The target is a transcription-repair coupling factor from Chitinophagaceae, shown here as what may be one domain of it: MELKNSFVHHVYFWLKNPESKEDLQKLVEGLQVLSVVKEIKAFHIGKPAPTNREVIDSSYAVSWLNVFETEEDERIYQSHPLHLKFIADYSMLWQKVIVYDSLQF
The binder is an antibody Fv, and we begin from this VH and VL, each numbered sequentially from its first residue: VH: QVQLQQSGAEVKKPGESLKISCKGSGYDFTTSNIGWVRQMPGKGLEWMGIISPKFGRTRYSPSFQGQVTISADKSISTAYMQWSSLKASDTAMYYCARFQIIVKLVDGEYTLEIEVIWGQGTMVTVSS VL: DIQMTQSPSTLSASVGDRVTITCRASQSIGILLAWYQQKPGKAPKLLIYQASKLESGVPSRFSGSESGTEFTLTISSLQPDDFATYYCQQYRIGPYTFGQGTKLEIK

Here is the predicted structure of the unmutated complex.
């Protein structure tokens, strides 16, 4: 099935303390709360899969995939109080994030 | 009752180290973040950074990154600010604040509020 | 980082006057702005949050409004207790920056 008329917002997180299972669990719990934002059409909270090829980057801790219907809905998500609260409370856990935003062709 | 008690005034010379404290009482110290604010004599308020006692992690304003160390010891409900080598330009009043951003759902809409409780301030004077 | 530009830096007024203090954000912060009052030697006191909501115990002569990235604190009838320095602070995204302050002096 093709995702039609969609904006894909995909975030990868690297933890400041990548060996901390507690920090990992806290980040996942924060994302679960964030996932209730109604503009999110679909989401996935993932960990690196056990795949091993040269093109695979498995160095991240958490993958946060979001599907929005429109660019406007993603913009509403970015300014949403739950999202701002998530950043305020959890951003101390990660060293960096990489974001891939994409539109349907 | 929620209170933040800061350590007493300090008079120091350039190059000396210093650690000042901010002790919370009347609440669970790990439920709220502690922000730090500088006010140079006759000047405005400057946000320095914030620590989560729950996570033991900090975020600094860029101009303060590497200039000070913010830390906490949750076993004694205390946050700290530390200089390894003071400069005359560090002369200022330093406030800690229990700074809490709260999501509320009001009439079907999410809102973002703040609650803030300030410490009394610690005056740090650095002169030769 | 979000810069808050506050004006004027000093304001002289008389008891009973209507006074207005302005902050401008360098980018959109929605309504996520607070106003503080500070008297000499004291910690700041929160007056207004969400750009326009009065903190409990703050007199109704204080009000806040917003238009885009411009925010206004108004005191409708200035009282002797209102002579202080006022600061805005954005709390949308850290670092939670303050405006430069406005000193309100008795004329």
């Amino acid at each position: 099935m093709e995702l039609k008329n969609s904006f894909v917002h995909h975030v990868y997180f690297w933890l400041k303390n990548p060996e901390s299972k507690e920090d990992l669990q806290k980040l996942v719990e924060g994302l679960q709360v964030l996932s209730v934002v109604k503009e999110i059409k679909a989401f996935h909270i993932g960990k690196p899969a056990p795949t091993n090829r040269e093109v695979i980057d498995s160095s991240y801790a958490v993958s946060w995939l979001n599907v929005f219907e429109t660019e406007e809905d993603e913009r509403i998500y970015q300014s949403h109080p739950l999202h701002l609260k998530f950043i305020a409370d959890y951003s101390m856990l990660w060293q960096k994030v990489i974001v891939y935003d994409s539109l349907q062709f | 009752q929620v209170q933040l008690q800061q350590s007493g005034a300090e008079v120091k010379k350039p190059g000396e180290s210093l650690k000042i404290s901010c002790k919370g009482s009347g609440y669970d110290f790990t439920t709220s973040n502690i922000g730090w604010v500088r006010q140079m004599p006759g000047k405005g308020l400057e946000w320095m950074g914030i620590i989560s006692p729950k996570f033991g992690r900090t975020r600094y304003s860029p101009s303060f990154q590497g200039q000070v160390t913010i830390s906490a010891d949750k076993s004694i409900s205390t946050a700290y600010m530390q200089w390894s080598s003071l400069k005359a330009s560090d002369t200022a009043m330093y406030y800690c604040a229990r700074f809490q951003i709260i999501v509320k759902l009001v009439d079907g809409e999410y809102t973002l509020e703040i609650e803030v409780i300030w410490g009394q301030g610690t005056m740090v004077t650095v002169s030769s | 980082d979000i810069q808050m530009t506050q004006s004027p830096s000093t304001l002289s007024a008389s008891v009973g006057d209507r006074v207005t203090i302005t902050c401008r954000a360098s980018q959109s912060i929605g309504i996520l702005l607070a106003w503080y009052q500070q008297k000499p030697g004291k910690a700041p006191k929160l007056l207004i949050y969400q750009a326009s909501k009065l903190e409990s115990g703050v007199p109704s002569r204080f009000s806040g409004s917003e238009s885009g990235t411009e925010f206004t604190l108004t005191i409708s009838s200035l009282q002797p207790d209102d002579f202080a320095t006022y600061y805005c602070q954005q709390y949308r995204i850290g670092p939670y920056t303050f405006g430069q302050g406005t000193k309100l002096e008795i004329k």
Everything I say about binding, and every structure I describe, is computed rather than measured.

Our first step combines three edits: R57K and T111S in VH, R92G in VL. In the second VH loop, Arg57 forms a salt bridge with target Asp23 and rests against target Met92. In the third, Thr111 only grazes target Pro81. In VL's third loop, Arg92 lies against target Leu84. The triple variant vs. the parent sequence: predicted weaker. The model gives no trustworthy placement for the new side chains. Lys57 keeps the positive charge, so charge alone doesn't explain the loss, and we can't say which edit matters.

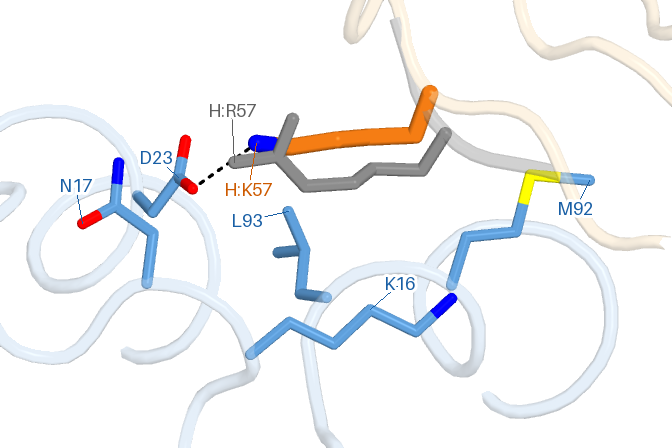
VH R57K near target Asp23 and Met92, with the old side chain in gray, the new one in orange and the target's residues in blue. Only one of the repeated predictions is pictured each time, with dashes for its possible hydrogen bonds; the text counts only contacts that most of the models share.

The next step makes three edits in VH: N33F, S52T and F55Y. Asn33, in the first loop, lightly touches target Ala88, Asp89 and Met92. Ser52 sits against target Met92, and Phe55 covers target Lys26, Tyr90 and Leu93. Of the two, the parent sequence and the triple variant, the better predicted binder of the target is the parent sequence. The variant's pose is too uncertain to read contacts from. Perhaps the much larger Phe33 is hard to seat, but that is only an inference, and the edits came together.

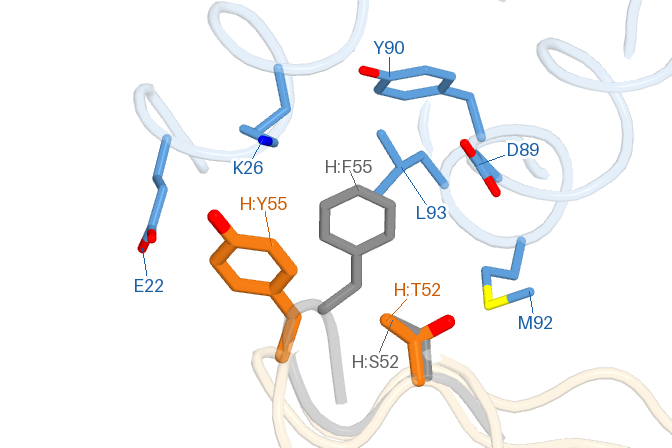
VH F55Y and S52T beside target Lys26, Tyr90, Met92 and Leu93.

From the same parent sequence, we now take S52Q, R59K and I101M, all in VH. Ser52 rests on target Met92. Arg59 hydrogen-bonds to target Ser91. Ile101, in the third loop, uses its own backbone to hydrogen-bond to target Lys85. Mutant S52Q/R59K/I101M; binding to the target is predicted to be preserved. The Gln52 side chain reaches the backbone of target Asp89, Lys59 merely brushes target Ser91 and Met92, and Met101 keeps the backbone bond while leaning on target Ala88. Probably the new contacts make up for the weakened one at 59.

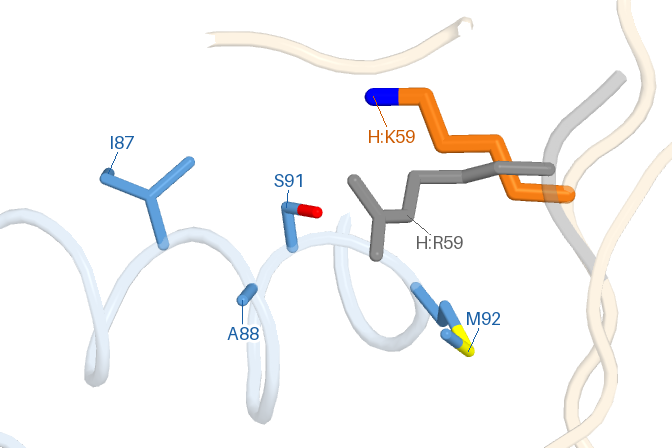
VH R59K near target Ser91 and Met92.

Here is a step with one edit: K54R, in the second VH loop. Lys54 makes only slight contact with target Lys26. Introduced into the parent sequence, K54R produces no net change in predicted binding to the target. Arg54 skims target Lys26, Glu29 and Tyr90 without settling on any of them. The positive charge is unchanged, which probably explains why so little happens.

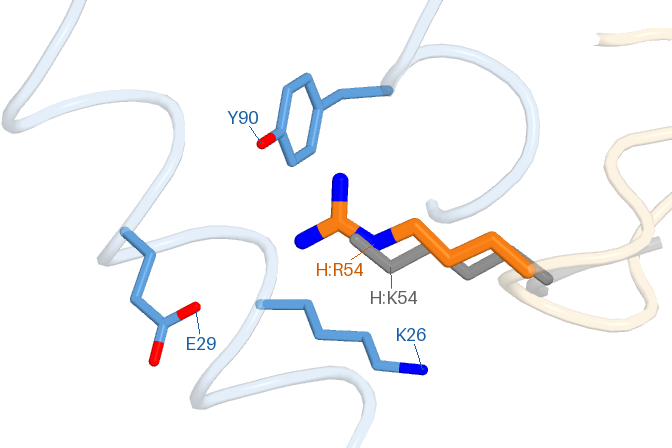
VH K54R near target Lys26, Glu29 and Tyr90.

Another single edit comes next: R59T in VH. As we saw, Arg59 hydrogen-bonds to target Ser91. R59T in the binder is expected to leave affinity for the target intact. Thr59 gives up that bond and just touches target Lys16 and Met92, while Phe55 of VH now also sits on Met92. This edit stands alone, so the inference is fairly clean: the Arg59 hydrogen bond isn't essential in this setting.

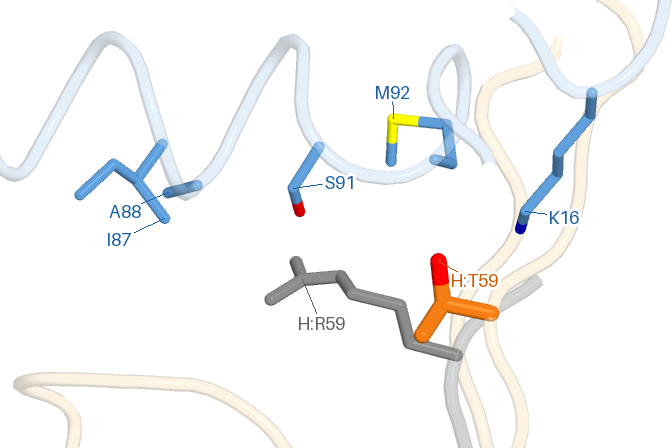
VH R59T near target Lys16, Ser91 and Met92.

Now we edit the far end of the third VH loop, with L112A alone. Leu112 lies against target Pro81 and Leu84. The L112A variant is predicted to bind the target more avidly than the parent sequence. Ala112 still meets Pro81 but no longer reaches Leu84, so the design improves while giving up a contact. The likely reason is size: a smaller side chain may relieve crowding here. L112A is carried forward, and the parent sequence now has Ala112.

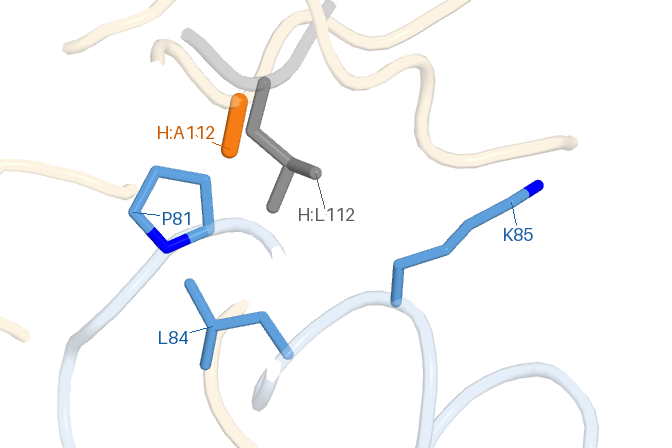
VH L112A near target Pro81 and Leu84.

On this new parent sequence we try three VH edits: R57Y, I101E and Y110L. Arg57 holds its salt bridge to target Asp23 and its contact with Met92. Ile101 keeps its backbone bond to target Lys85 and now also rests on target Ala88. Tyr110, in the third loop, covers target His80, Pro81 and Leu82. The triple variant vs. the parent sequence: predicted far weaker. No dependable pose emerges for the new residues. R57Y removes the positive charge that faced Asp23, a plausible cost, though any of the three could be responsible.

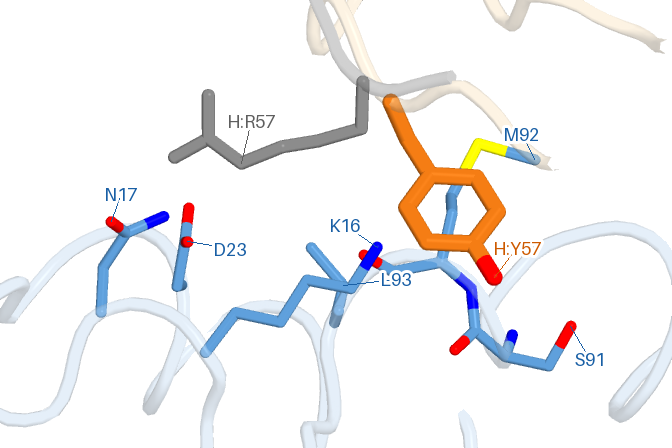
VH R57Y, laid onto the earlier design's pose, near target Asp23 and Met92.

Let's turn to VL, with the single edit R92I. In the current parent sequence, Arg92 only skims target Gln78, Ser79 and Leu84. Of the two, the parent sequence and the R92I variant, the better predicted binder of the target is neither. Ile92 makes a faint contact with target Ile87 and little else. The old side chain was hardly engaged, so there was probably little to lose.

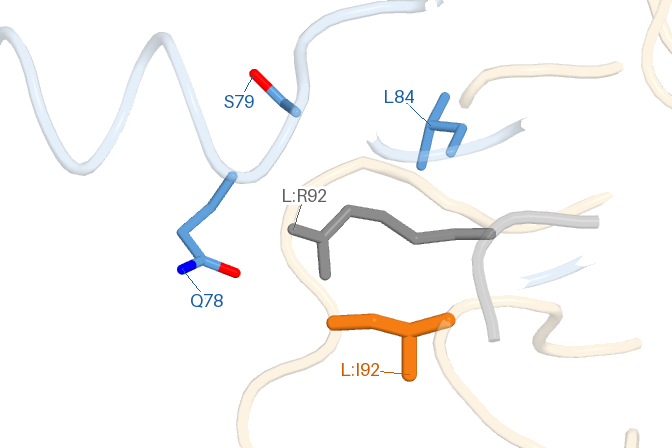
VL R92I near target Gln78, Ser79 and Leu84.

Back in the third VH loop, this step brings I101F, Y110L and T111M. Ile101 is backbone-bonded to target Lys85 and rests on Ala88; Tyr110 covers target His80, Pro81 and Leu82; Thr111 grazes Pro81. Mutant I101F/Y110L/T111M; target binding is predicted to be greatly diminished. Phe101 actually spreads over target Leu84, Lys85 and Ala88 and keeps the backbone bond. Leu110, however, loses His80, and Val103 of VH lets go of target Leu82. My inference is that the lost aromatic ring at 110 hurts, but the edits aren't separated.

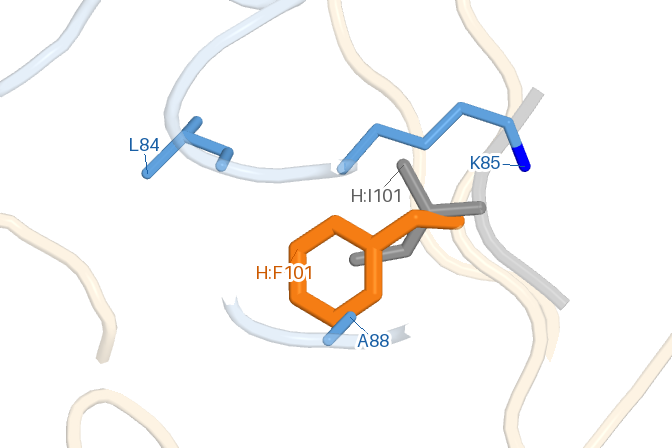
VH I101F near target Leu84, Lys85 and Ala88.

The next step joins R59A and Y110Q in VH with R92N in VL. Arg59's side chain bonds to the backbone of target Ser91, but its charge sits close to target Lys16, which is also positive. Tyr110 covers His80, Pro81 and Leu82, and VL Arg92 skims the target. Introduced into the parent sequence, the three edits produce a predicted loss in binding to the target. Ala59 only brushes Lys16 and Met92, Gln110 keeps Pro81 and Leu82 but not His80, and Asn92 finds no lasting partner. Swapping an aromatic ring for a polar chain at 110 is a likely contributor, not a proven one.

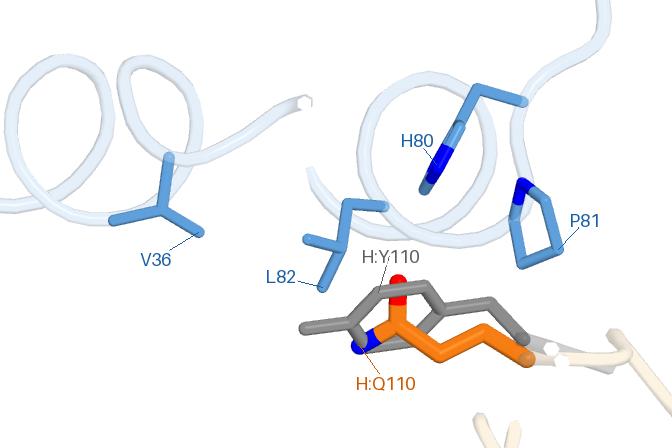
VH Y110Q near target His80, Pro81 and Leu82.

We stay in VH for R57T, V103Y and T111L. Arg57 makes the salt bridge to target Asp23. Val103, in the third loop, nestles against target Pro81, Leu82 and Lys85. Thr111 has only its light touch on Pro81. Together, these edits in the binder are expected to lower affinity for the target sharply. The modelled pose is too unsure to show what replaces those contacts. Tyr103 is much bulkier than Val and may not fit, but the step doesn't isolate it.

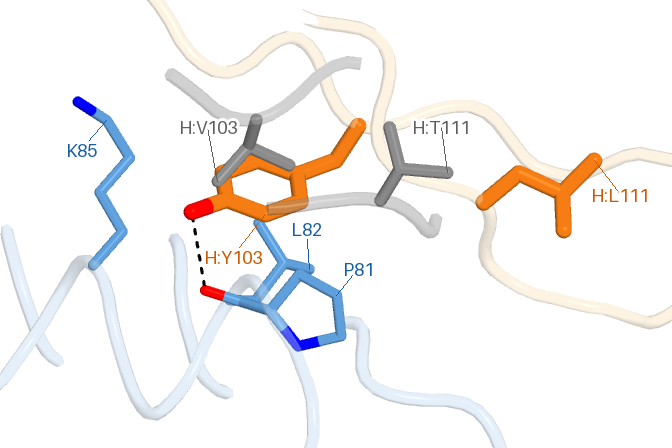
VH V103Y and T111L near target Pro81, Leu82 and Lys85.

This step pairs R59M and I101D in VH with Y96L in VL. Arg59 bonds to the backbone of target Ser91, Ile101 rests on target Ala88 beside its backbone bond to Lys85, and VL Tyr96, in the third loop, lightly touches Ala88. The triple variant is predicted to bind the target far less avidly than the parent sequence. Again, the new contacts can't be placed reliably. Asp101 might have been expected to attract Lys85, yet a charged group suits apolar Ala88 poorly, and that may be part of the cost.

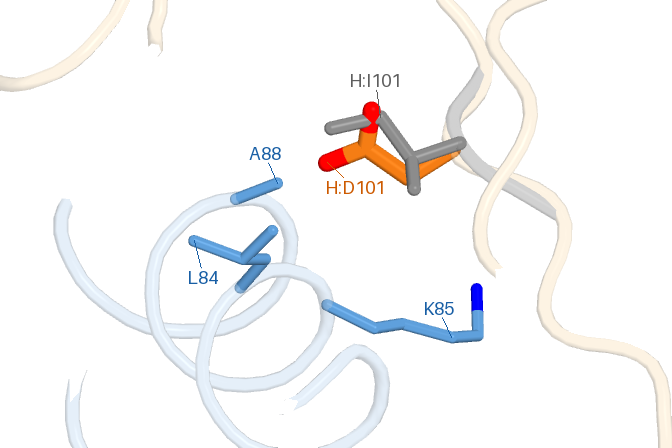
VH I101D near target Leu84, Lys85 and Ala88.

Next come F55L, R57S and D107N, all in VH. Phe55 covers target Lys26, Tyr90 and Leu93; Arg57 has its salt bridge to Asp23 and its contact with Met92; Asp107, in the third loop, has no lasting contact. The triple variant vs. the parent sequence: predicted stronger. Leu55 covers the same three residues. Ser57 gives up the salt bridge, but its side chain hydrogen-bonds to the backbone of Met92 and still rests on that residue. Asn107 remains free of the target. The new hydrogen bond may compensate for the lost charge pair, though the gain belongs to the trio. All three edits are carried forward.

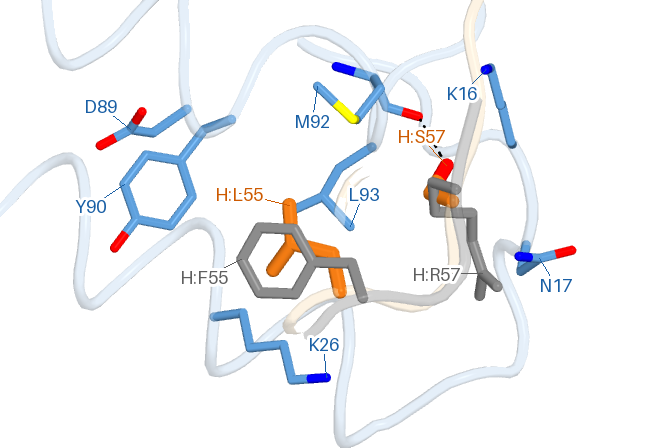
VH F55L and R57S near target Lys26, Tyr90, Met92 and Leu93.

To that parent sequence we add I114V in VH, and G30Y and G94L in VL. None of the old residues has a steady contact: Ile114 is in the third VH loop, Gly30 in the first VL loop and Gly94 in the third. Of the two, the parent sequence and the triple variant, the better predicted binder of the target is the variant. Tyr30 now lies on target Gln78 and Leu94 on target Met92. In VH, Ile50 also reaches Met92 and Lys54 hydrogen-bonds to Tyr90, while Val103 loses Leu82. Giving VL side chains where it had none probably helps, but no single edit can claim the gain. All three are carried forward.

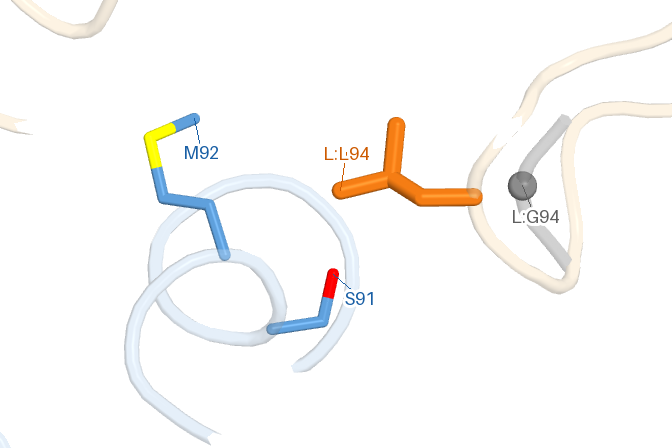
VL G94L near target Ser91 and Met92.

From here we try V106I in VH with L32A and I93Q in VL. Val106 and Ile93 have no steady contact; Leu32, in the first VL loop, sits on target Leu84. Mutant V106I/L32A/I93Q; binding to the target is predicted to be preserved. Ala32 hardly reaches Leu84, and the other two new residues stay clear of the target. VL Arg92 picks up hydrogen bonds to Gln78, while VH Lys54 loses its bond to Tyr90. These changes may simply offset one another.

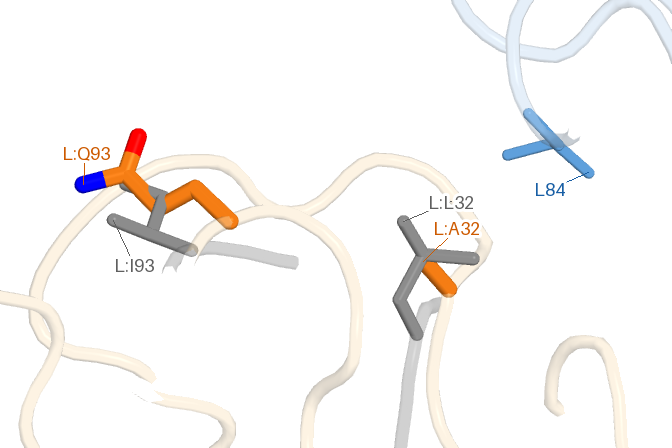
VL L32A and I93Q near target Leu84.

The following step has Y110L and A112K in VH and R92M in VL. Tyr110 covers target His80, Pro81 and Leu82, Ala112 rests on Pro81, and VL Arg92 grazes Ile87. Introduced into the parent sequence, these edits produce a large predicted loss in binding to the target. The model can't settle the new side chains. Lys112 puts a long, charged chain where a small one had fitted, a plausible problem alongside the loss of Tyr110.

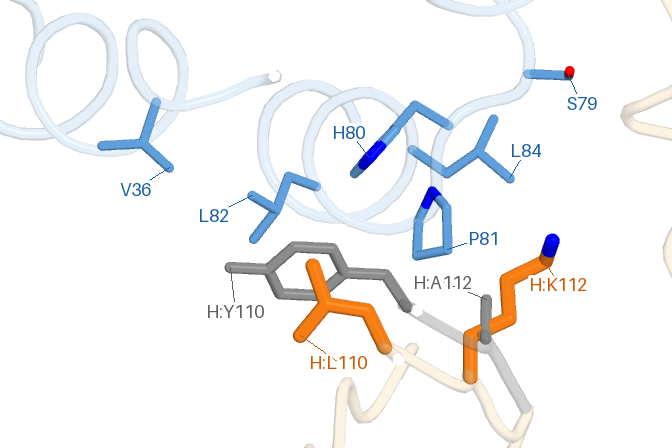
VH Y110L and A112K near target His80, Pro81, Leu82 and Leu84.

Now N33L and T111M in VH meet L32V in VL. Asn33's side chain hydrogen-bonds to the backbone of target Ala88, Thr111 skims Pro81, and VL Leu32 sits on Leu84. The triple variant is expected to leave affinity for the target intact. Leu33 swaps the hydrogen bond for contact with Met92, Met111 still skims Pro81, and Val32 hardly meets Leu84. VL Ile31, Gln50 and Arg92 gain contacts with Ser79, Leu84 and Gln78, while VH Ile50 and Lys54 lose theirs with Met92 and Tyr90. Gains and losses seem to balance.

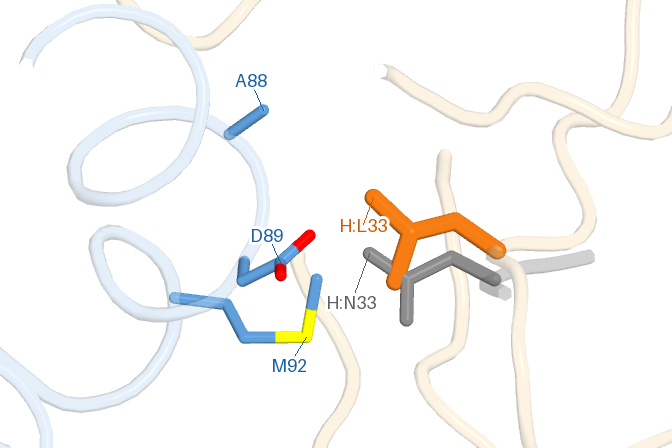
VH N33L near target Ala88, Asp89 and Met92.

So the best design overall is the one carrying L112A, F55L, R57S, D107N and I114V in VH, with G30Y and G94L in VL. It is predicted to bind far better than the starting design, and its modelled interface has moderate confidence: VH: QVQLQQSGAEVKKPGESLKISCKGSGYDFTTSNIGWVRQMPGKGLEWMGIISPKLGSTRYSPSFQGQVTISADKSISTAYMQWSSLKASDTAMYYCARFQIIVKLVNGEYTAEVEVIWGQGTMVTVSS VL: DIQMTQSPSTLSASVGDRVTITCRASQSIYILLAWYQQKPGKAPKLLIYQASKLESGVPSRFSGSESGTEFTLTISSLQPDDFATYYCQQYRILPYTFGQGTKLEIK

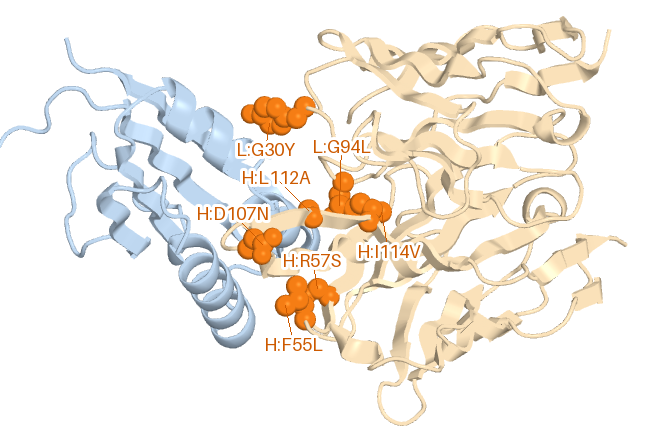
The whole final complex, target in pale blue and binder in pale orange, with the side chains that differ from the start as orange spheres.

What does this target want from a binder? The predictions favor a mostly apolar surface laid along its helices. At VH 110, they favor keeping Tyr over His80, Pro81 and Leu82: every step that replaced it lost ground, though always in company. At VH 112 they favor small: Ala helps on its own, and Lys appears only in a failing set. VH 101 seems to want an apolar side chain, since Met is tolerated while Asp and Glu sit in poor combinations; Phe does too, so apolar character isn't enough. Val is the safer choice at VH 103.

Around Met92, Leu55 and Ser57 in VH and Leu94 in VL belong to the improved sets. The salt bridge to Asp23 looks replaceable, but Lys, Tyr and Thr at 57 all came in losing combinations, so Ser isn't a license for anything else. VH 54 and 59 and VL 92 look forgiving, as single edits there changed little. What the predictions advise against is bulk at VH 112, charge at VH 101, and giving up the Tyr110 ring.